# Designing an antibody Fv against a PilZ domain-containing protein

How can an antibody grip a surface where greasy side chains lie among many acidic ones? Covering nonpolar groups is favorable, but a charge stripped of water needs a new partner. A site made of helix, strand and loop on a PilZ domain-containing protein from Bacillaceae poses this problem.

Target sequence: MLYKRNEYFRYTFEEPFKATFRLIKDASETSPEEISKKGNCKMIDISPKGVKMYSELFIAIDKLNHVELQFQLDETPMQIIGEFIWSRRQKEGFEYGVRLMGDEVSESLIISELKSRRKKELELKK

Starting Fv: VH: EVQLVESGGGLVKPGGSLKLSCAASGFKFKIYFMSWVRQTPEKRLEWVATIERDGDVTYYPDSVKGRFTISRDNAKNSLYLQMSSLRSEDTAMYYCARHPPFSILAGQMLYWGQGTSVTVSS VL: EIVLTQSPALMAASPGEKVTITCSVSLSQSSKFLFWYQQKSETSPKPWIYGADKLMSGVPVRFSGSGSGTSYSLTISSMEAEDAATYYCQQSKDSPTTFGGGTKLEIK

Predicted complex (target, then binder):
Amino acid sequence: MLYKRNEYFRYTFEEPFKATFRLIKDASETSPEEISKKGNCKMIDISPKGVKMYSELFIAIDKLNHVELQFQLDETPMQIIGEFIWSRRQKEGFEYGVRLMGDEVSESLIISELKSRRKKELELKK
Amino acid sequence: EVQLVESGGGLVKPGGSLKLSCAASGFKFKIYFMSWVRQTPEKRLEWVATIERDGDVTYYPDSVKGRFTISRDNAKNSLYLQMSSLRSEDTAMYYCARHPPFSILAGQMLYWGQGTSVTVSS
Amino acid sequence: EIVLTQSPALMAASPGEKVTITCSVSLSQSSKFLFWYQQKSETSPKPWIYGADKLMSGVPVRFSGSGSGTSYSLTISSMEAEDAATYYCQQSKDSPTTFGGGTKLEIK
Repeated sequence: MLYKRNEYFRYTFEEPFKATFRLIKDASETSPEEISKKGNCKMIDISPKGVKMYSELFIAIDKLNHVELQFQLDETPMQIIGEFIWSRRQKEGFEYGVRLMGDEVSESLIISELKSRRKKELELKK
Repeated sequence: EVQLVESGGGLVKPGGSLKLSCAASGFKFKIYFMSWVRQTPEKRLEWVATIERDGDVTYYPDSVKGRFTISRDNAKNSLYLQMSSLRSEDTAMYYCARHPPFSILAGQMLYWGQGTSVTVSS
Repeated sequence: EIVLTQSPALMAASPGEKVTITCSVSLSQSSKFLFWYQQKSETSPKPWIYGADKLMSGVPVRFSGSGSGTSYSLTISSMEAEDAATYYCQQSKDSPTTFGGGTKLEIK
């Protein structure tokens, strides 16, 4: 478990955490806004403000700015919009850094769900 | 600074139609779910409609379903409410409201406009 | 459809008094789905408390929220003149999202 002073804390999953996503292609003068079908990904870590995710799918993040992420950390299913910040090739896929576009309500909920998840993890290890 | 400015309210007879507009500024309009909420003369608050960020999915309570249509124009940063078959119980102040960009748990309306008044009377 | 019942509908308090406003929800729910708004005369509602007990930025610390299941409350530890307003609760657990009938709080 990692903690960063100015981003509260960053939670690293012991195993990559299953999530789904949809890609959002911004509207242009020549084409409408498009939303992809659901794809599968795995979250490597999460904080109230960001996610590192892995997918075998190549995403041209300079043309596809936004992503809708769906996941459930504890009791509450979440569906939040994010912005791709960076990508990194891996041997069999890609890692992507995603900034979550939330507010104080969504950030508080993420923190609450992570704390509950961690408490349950510690109880199981006893 | 986030601003939501409603317009298009007025006096209309029962059975009539009216189209409300909401001009948004100070934020990236297209990534937010938007809603209309009304406040009756008795000061009751009532949710009227929600539209997802791309405009393809809309939600309505039974009281207005089939009579009201929410729409948006992301290029103009504008939200609309087309009202038809108006009834006296539709008399209210109509507010444009922005949700958080967090759809499933984002039932709270974080920013509200000043409202536009609709009166349905003979 | 989930019904929210607020009590009292109208009350007054002197400066310094403790104020408690209640919101009863017709079906038990997680406190995550309960919100409070403050509305002053001639203005739109302002978000005030989220997740039943968390203050929005800028809300004075004399305000607090509590509750779970079907019973929630908003408390002002020491009434100030600027707290005179109408307060609404909202549930977002089920569609349609619904609001309480409001509690009008006046200064004596």

All structures and binding changes here are computed, and none is measured in the lab. Binder residues carry H: for the heavy chain or L: for the light chain, while target residues have no prefix. Numbering runs sequentially along each chain and follows no antibody scheme. Each design is built on the running best, initially the starting Fv.

1. H:I31S puts a small polar residue in CDR-H1. The isoleucine's contacts are unknown, since the starting Fv cannot be placed reliably on the target. Would this variant outcompete the running best? No, it is predicted to lose. Its placement is also uncertain, so contacts cannot explain the result.

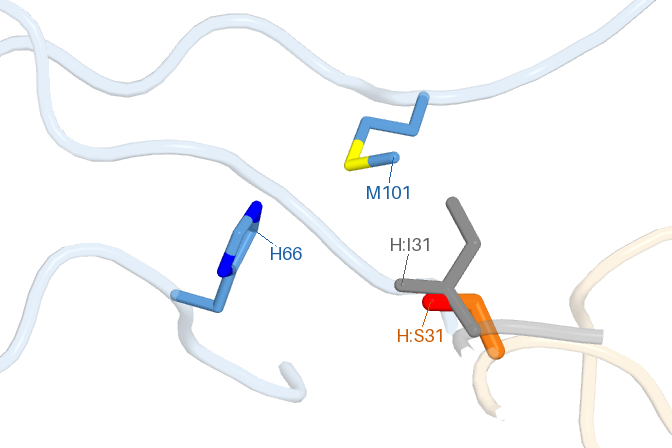
H:I31S is shown with target H66 and M101, with the old side chain gray, the new one orange and target residues blue. Throughout, dashed lines are the polar contacts of just the one model drawn; the text goes by what most predictions agree on, which may be fewer bonds.

2. H:I31L moves the branch point of the same side chain, whose partners remain unknown. What is the net effect on binding? Essentially none is predicted, and the starting Fv stays the running best. No dependable pose emerges, though the contrast with serine suggests that nonpolar bulk is useful here.

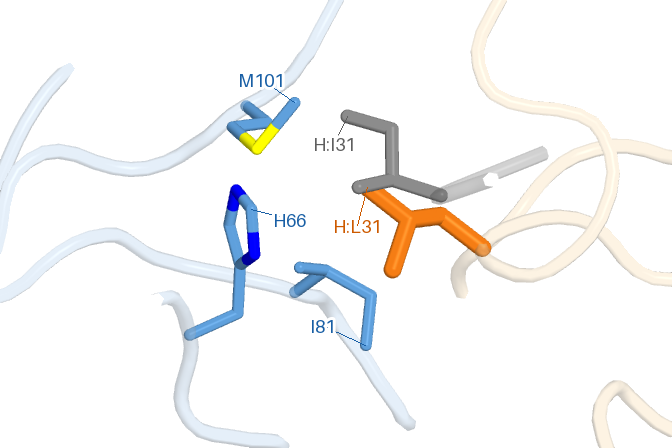
H:I31L is shown with target H66, I81 and M101.

3. H:L105A + L:S57T trims a CDR-H3 side chain and adds a methyl group in CDR-L2, at positions with no established contacts. How would the pair change engagement with the target? It strengthens predicted engagement, and both mutations are carried forward. A pose now emerges in which L:T57 hydrogen-bonds to E104 through both backbone and side chain, while H:A105 makes no lasting contact. Threonine may anchor the light chain, or losing leucine may remove an obstruction, but the two effects cannot be separated.

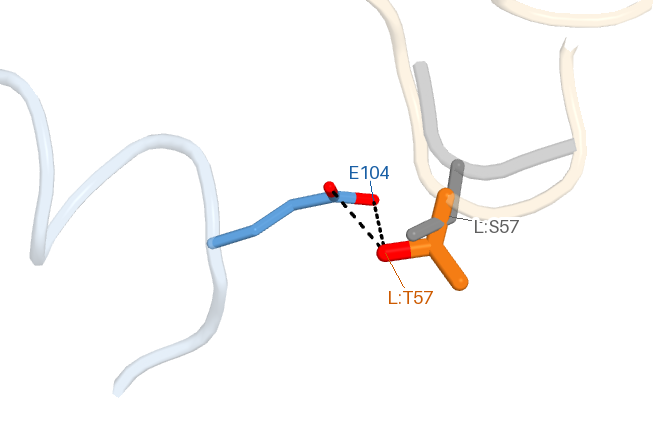
L:S57T is shown with target E104.

4. H:F102I replaces a CDR-H3 ring that rests against I80, V105, S106 and L109. Which direction does binding move? Upward, by prediction, and this becomes the running best. H:I102 nestles among M78, I80, S106 and I110, and its backbone hydrogen-bonds to that of Q79. Elsewhere, H:R53 gains a bond to the Q79 backbone, H:P100 meets V105 and H:P101 meets D103. The smaller, branched side chain probably fits better between strand and helix, letting neighboring residues settle.

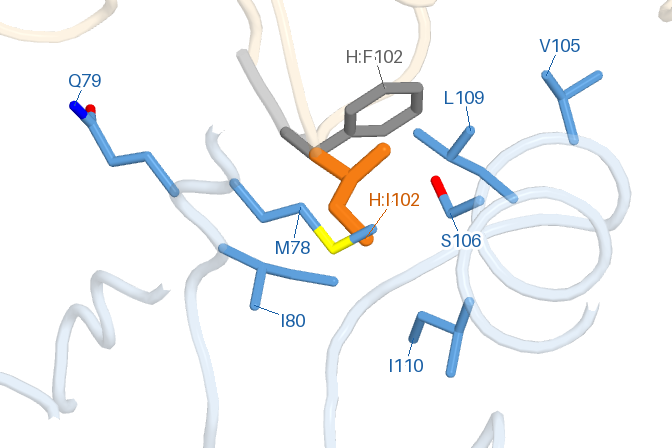
H:F102I is shown with target M78, Q79, I80, V105, S106, L109 and I110.

5. H:F33Y adds a hydroxyl to the CDR-H1 ring that lies against Q79. Would this variant outcompete the running best? No, it is predicted to lose by a wide margin. The Fv can no longer be placed with confidence. There may be no room or partner for the hydroxyl, but no contacts are available to confirm this.

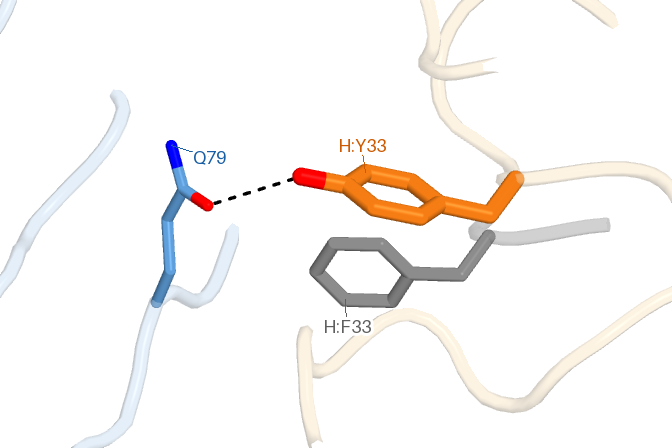
H:F33Y is shown with target Q79.

6. H:F33R exchanges that same ring on Q79 for a flexible, positive side chain. What is the net effect? A large loss in predicted binding. Arginine finds no stable partner, H:R53 loses its hydrogen bonds to Q79, and H:D54 loses its salt bridge to R22, although L:Y50 gains a bond to S108. Together with the tyrosine result, this suggests that a purely nonpolar ring supports the adjacent CDR-H2 contacts.

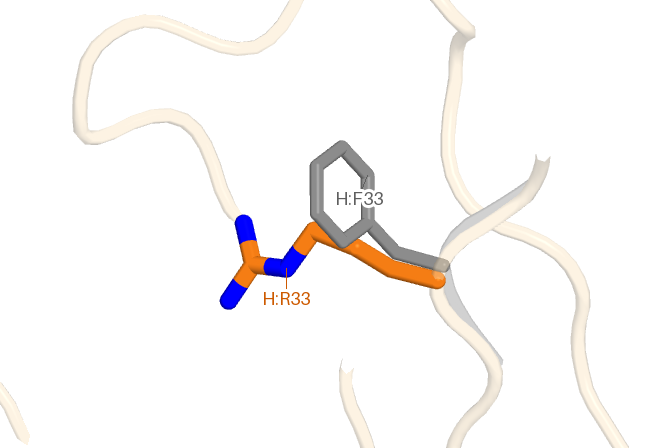
H:F33R is shown with the old binder laid onto the new pose, with no target residue close enough to draw.

7. H:P101L + L:T57Y alters a CDR-H3 proline touching G102 and D103, along with the threonine bonded to E104. How would engagement change? It is predicted to weaken. H:L101 contacts M101 and G102 and makes a backbone hydrogen bond to D103, but L:Y57 holds nothing steadily. A bond from H:R53 to Q79 and the contact of H:P100 with V105 also disappear. Losing the E104 bonds is a plausible cause, though leucine's bulk may contribute.

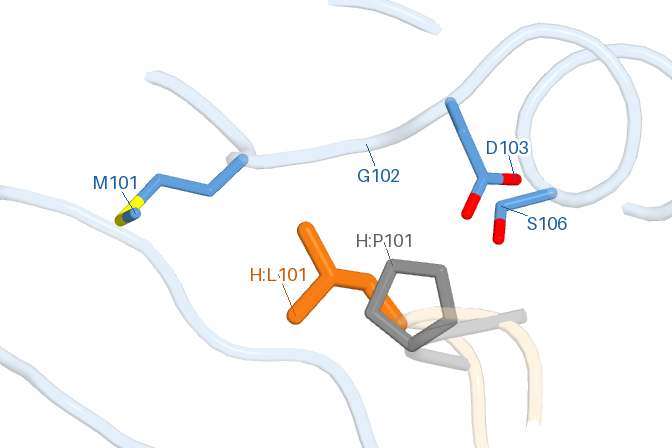
H:P101L is shown with target M101, G102, D103 and S106.

8. H:P101K + L:F33I replaces the proline beside G102 and D103 and a CDR-L1 ring that touches E75. Which way does binding move? Sharply downward, in the prediction. No reliable pose remains to explain why. Lysine could be too long for its space despite the nearby acid, or the light-chain ring could be needed.

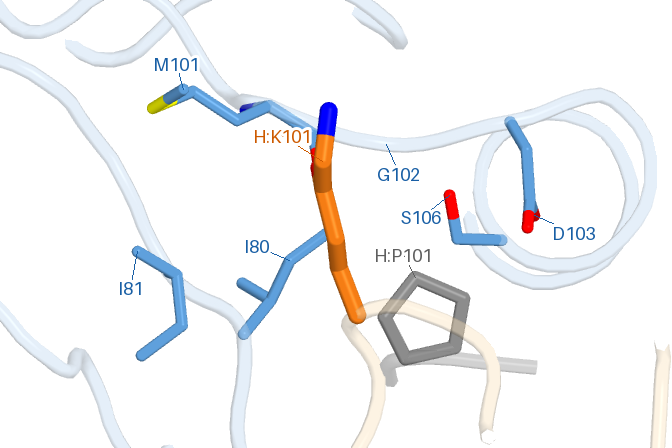
H:P101K is shown with target I80, I81, M101, G102, D103 and S106.

9. H:P101G + H:S103L removes the proline ring from G102 and D103 and enlarges a CDR-H3 serine that only grazes T76 through Q79 and L109. Would this variant outcompete the running best? No, it is expected to lose. H:G101 makes backbone hydrogen bonds to D103 and S106, and H:L103 lies against Q79, bonding backbone to backbone. H:R98 gains a salt bridge to D103, H:L110 touches D103 and L:K32 bonds to T76, while H:R53 releases the Q79 backbone. These mostly added contacts do not explain the loss. Glycine may loosen the loop, or leucine may crowd it.

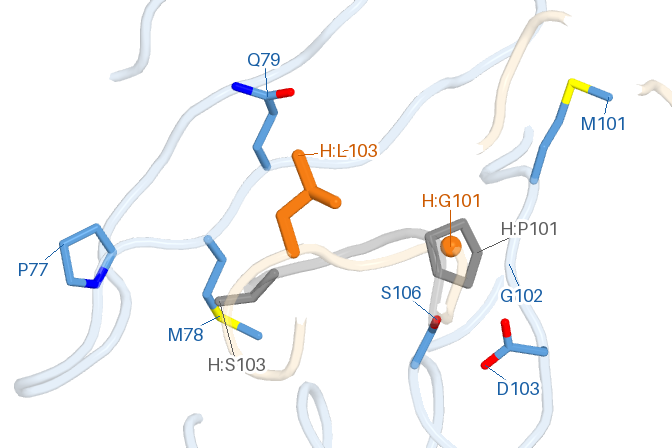
H:P101G + H:S103L is shown with target P77, M78, Q79, M101, G102, D103 and S106.

10. L:K32L removes the CDR-L1 charge that forms a salt bridge with E113. What is the net effect on binding? A large predicted loss. Leucine rests against L109 but cannot pair with an acid. With D74 and E75 also nearby, this corner of the target probably needs a positive charge more than a nonpolar contact.

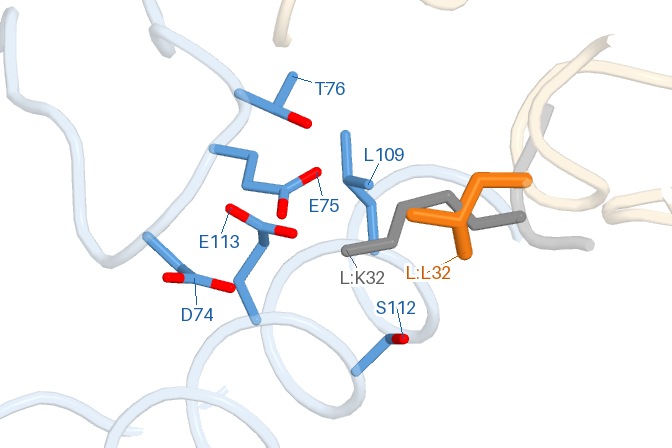
L:K32L is shown with target D74, E75, T76, L109, S112 and E113.

11. H:I102T changes the isoleucine that sits among M78, I80, S106 and I110 and bonds to the Q79 backbone. How would engagement respond? It weakens in the model. Threonine touches only S106 and L109, giving up the strand contacts, and H:P101 leaves D103. It is probably too short and polar to span a space that isoleucine also fills better than the larger phenylalanine.

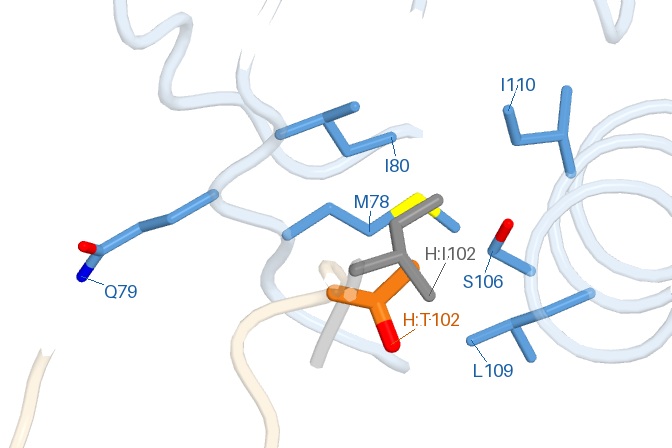
H:I102T is shown with target M78, Q79, I80, S106, L109 and I110.

12. H:L110D puts an acid in place of a CDR-H3 leucine that leans on V105. Which direction does binding move? Steeply downward, by prediction, and the pose becomes uncertain. Aspartate likely both removes nonpolar cover from V105 and brings a negative charge near D103.

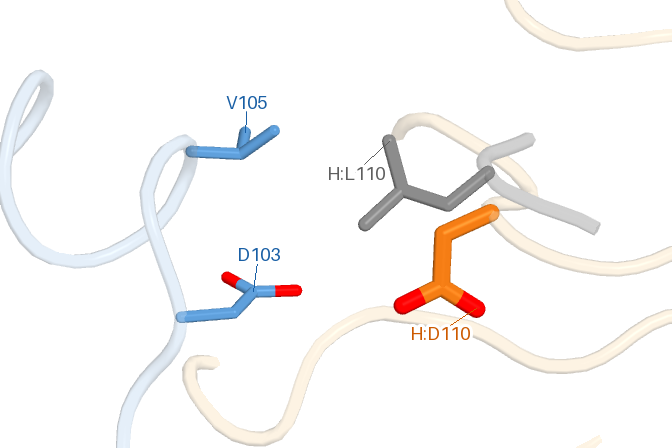
H:L110D is shown with target D103 and V105.

13. H:P101A changes only the proline that contacts G102 and D103. Would this variant outcompete the running best? Yes, it is predicted to, and the mutation is kept. Alanine still touches G102 and adds backbone hydrogen bonds to D103 and S106, although H:R53 loses its bond to the Q79 backbone. The likely advantage is a backbone NH, which proline lacks, without much bulk or glycine's flexibility. Leucine, lysine and glycine also supply that NH, but each comes with a second mutation, so their own effects remain unknown.

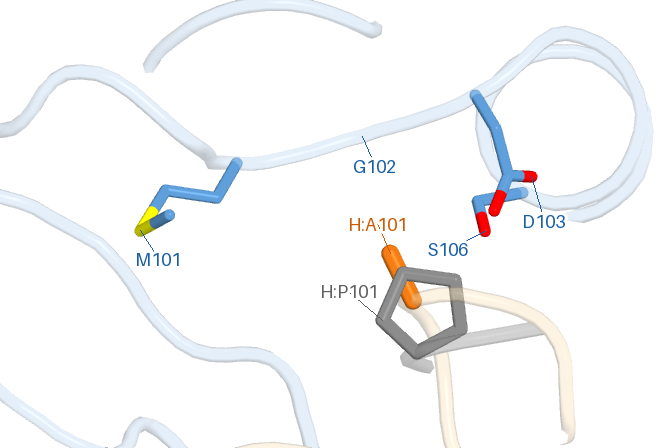
H:P101A is shown with target M101, G102, D103 and S106.

14. H:I104P puts a rigid ring where a CDR-H3 isoleucine covers T76 and M78. What is the net effect? A loss in predicted binding. Proline keeps only T76. Farther away, H:K28 loses its salt bridge to D26 and its contact with H66, and L:K54 leaves S108. Uncovering M78 and constraining the loop may shift the whole Fv.

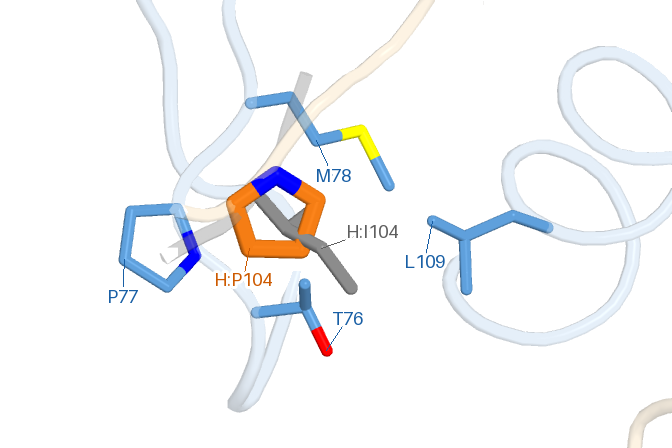
H:I104P is shown with target T76, P77, M78 and L109.

The overall best is design 13, which carries H:P101A + H:F102I + H:L105A + L:S57T. It is predicted to bind far better than the starting Fv, with moderate confidence in the modelled interface.

Final Fv: VH: EVQLVESGGGLVKPGGSLKLSCAASGFKFKIYFMSWVRQTPEKRLEWVATIERDGDVTYYPDSVKGRFTISRDNAKNSLYLQMSSLRSEDTAMYYCARHPAISIAAGQMLYWGQGTSVTVSS VL: EIVLTQSPALMAASPGEKVTITCSVSLSQSSKFLFWYQQKSETSPKPWIYGADKLMTGVPVRFSGSGSGTSYSLTISSMEAEDAATYYCQQSKDSPTTFGGGTKLEIK

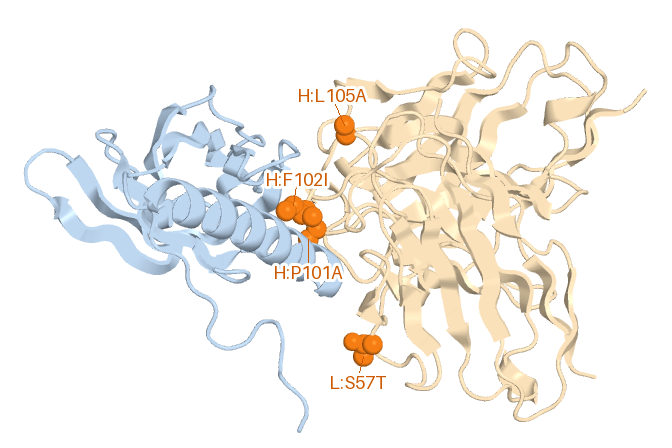
The final complex is shown with the target pale blue, the binder pale orange and the side chains that differ from the start as orange spheres.

What does this target want from a binder? The predictions favor a CDR-H3 that fits between strand and helix. That means a branched nonpolar H:I102 against M78, I80 and I110, a small H:A101 whose backbone bonds to D103 and S106, and nonpolar cover from H:I104 on M78 and H:L110 on V105. In the final model, H:S103 supplies the backbone pairing with Q79, H:F33 lays its ring on that residue, and H:I31 touches I81 and M101.

Around this core, the predictions favor partners for the target's charges. L:K32 bridges to D74, E75 and E113, and L:T57 hydrogen-bonds to E104, though its benefit is seen only alongside H:A105. H:K28, H:K30, H:R53 and H:D54 add salt bridges that no mutation tests directly. The predictions argue against tyrosine or arginine in place of H:F33, an acid in place of H:L110, a nonpolar replacement for L:K32, proline in place of H:A101 or H:I104, and either a bulky ring or a short polar side chain in place of H:I102.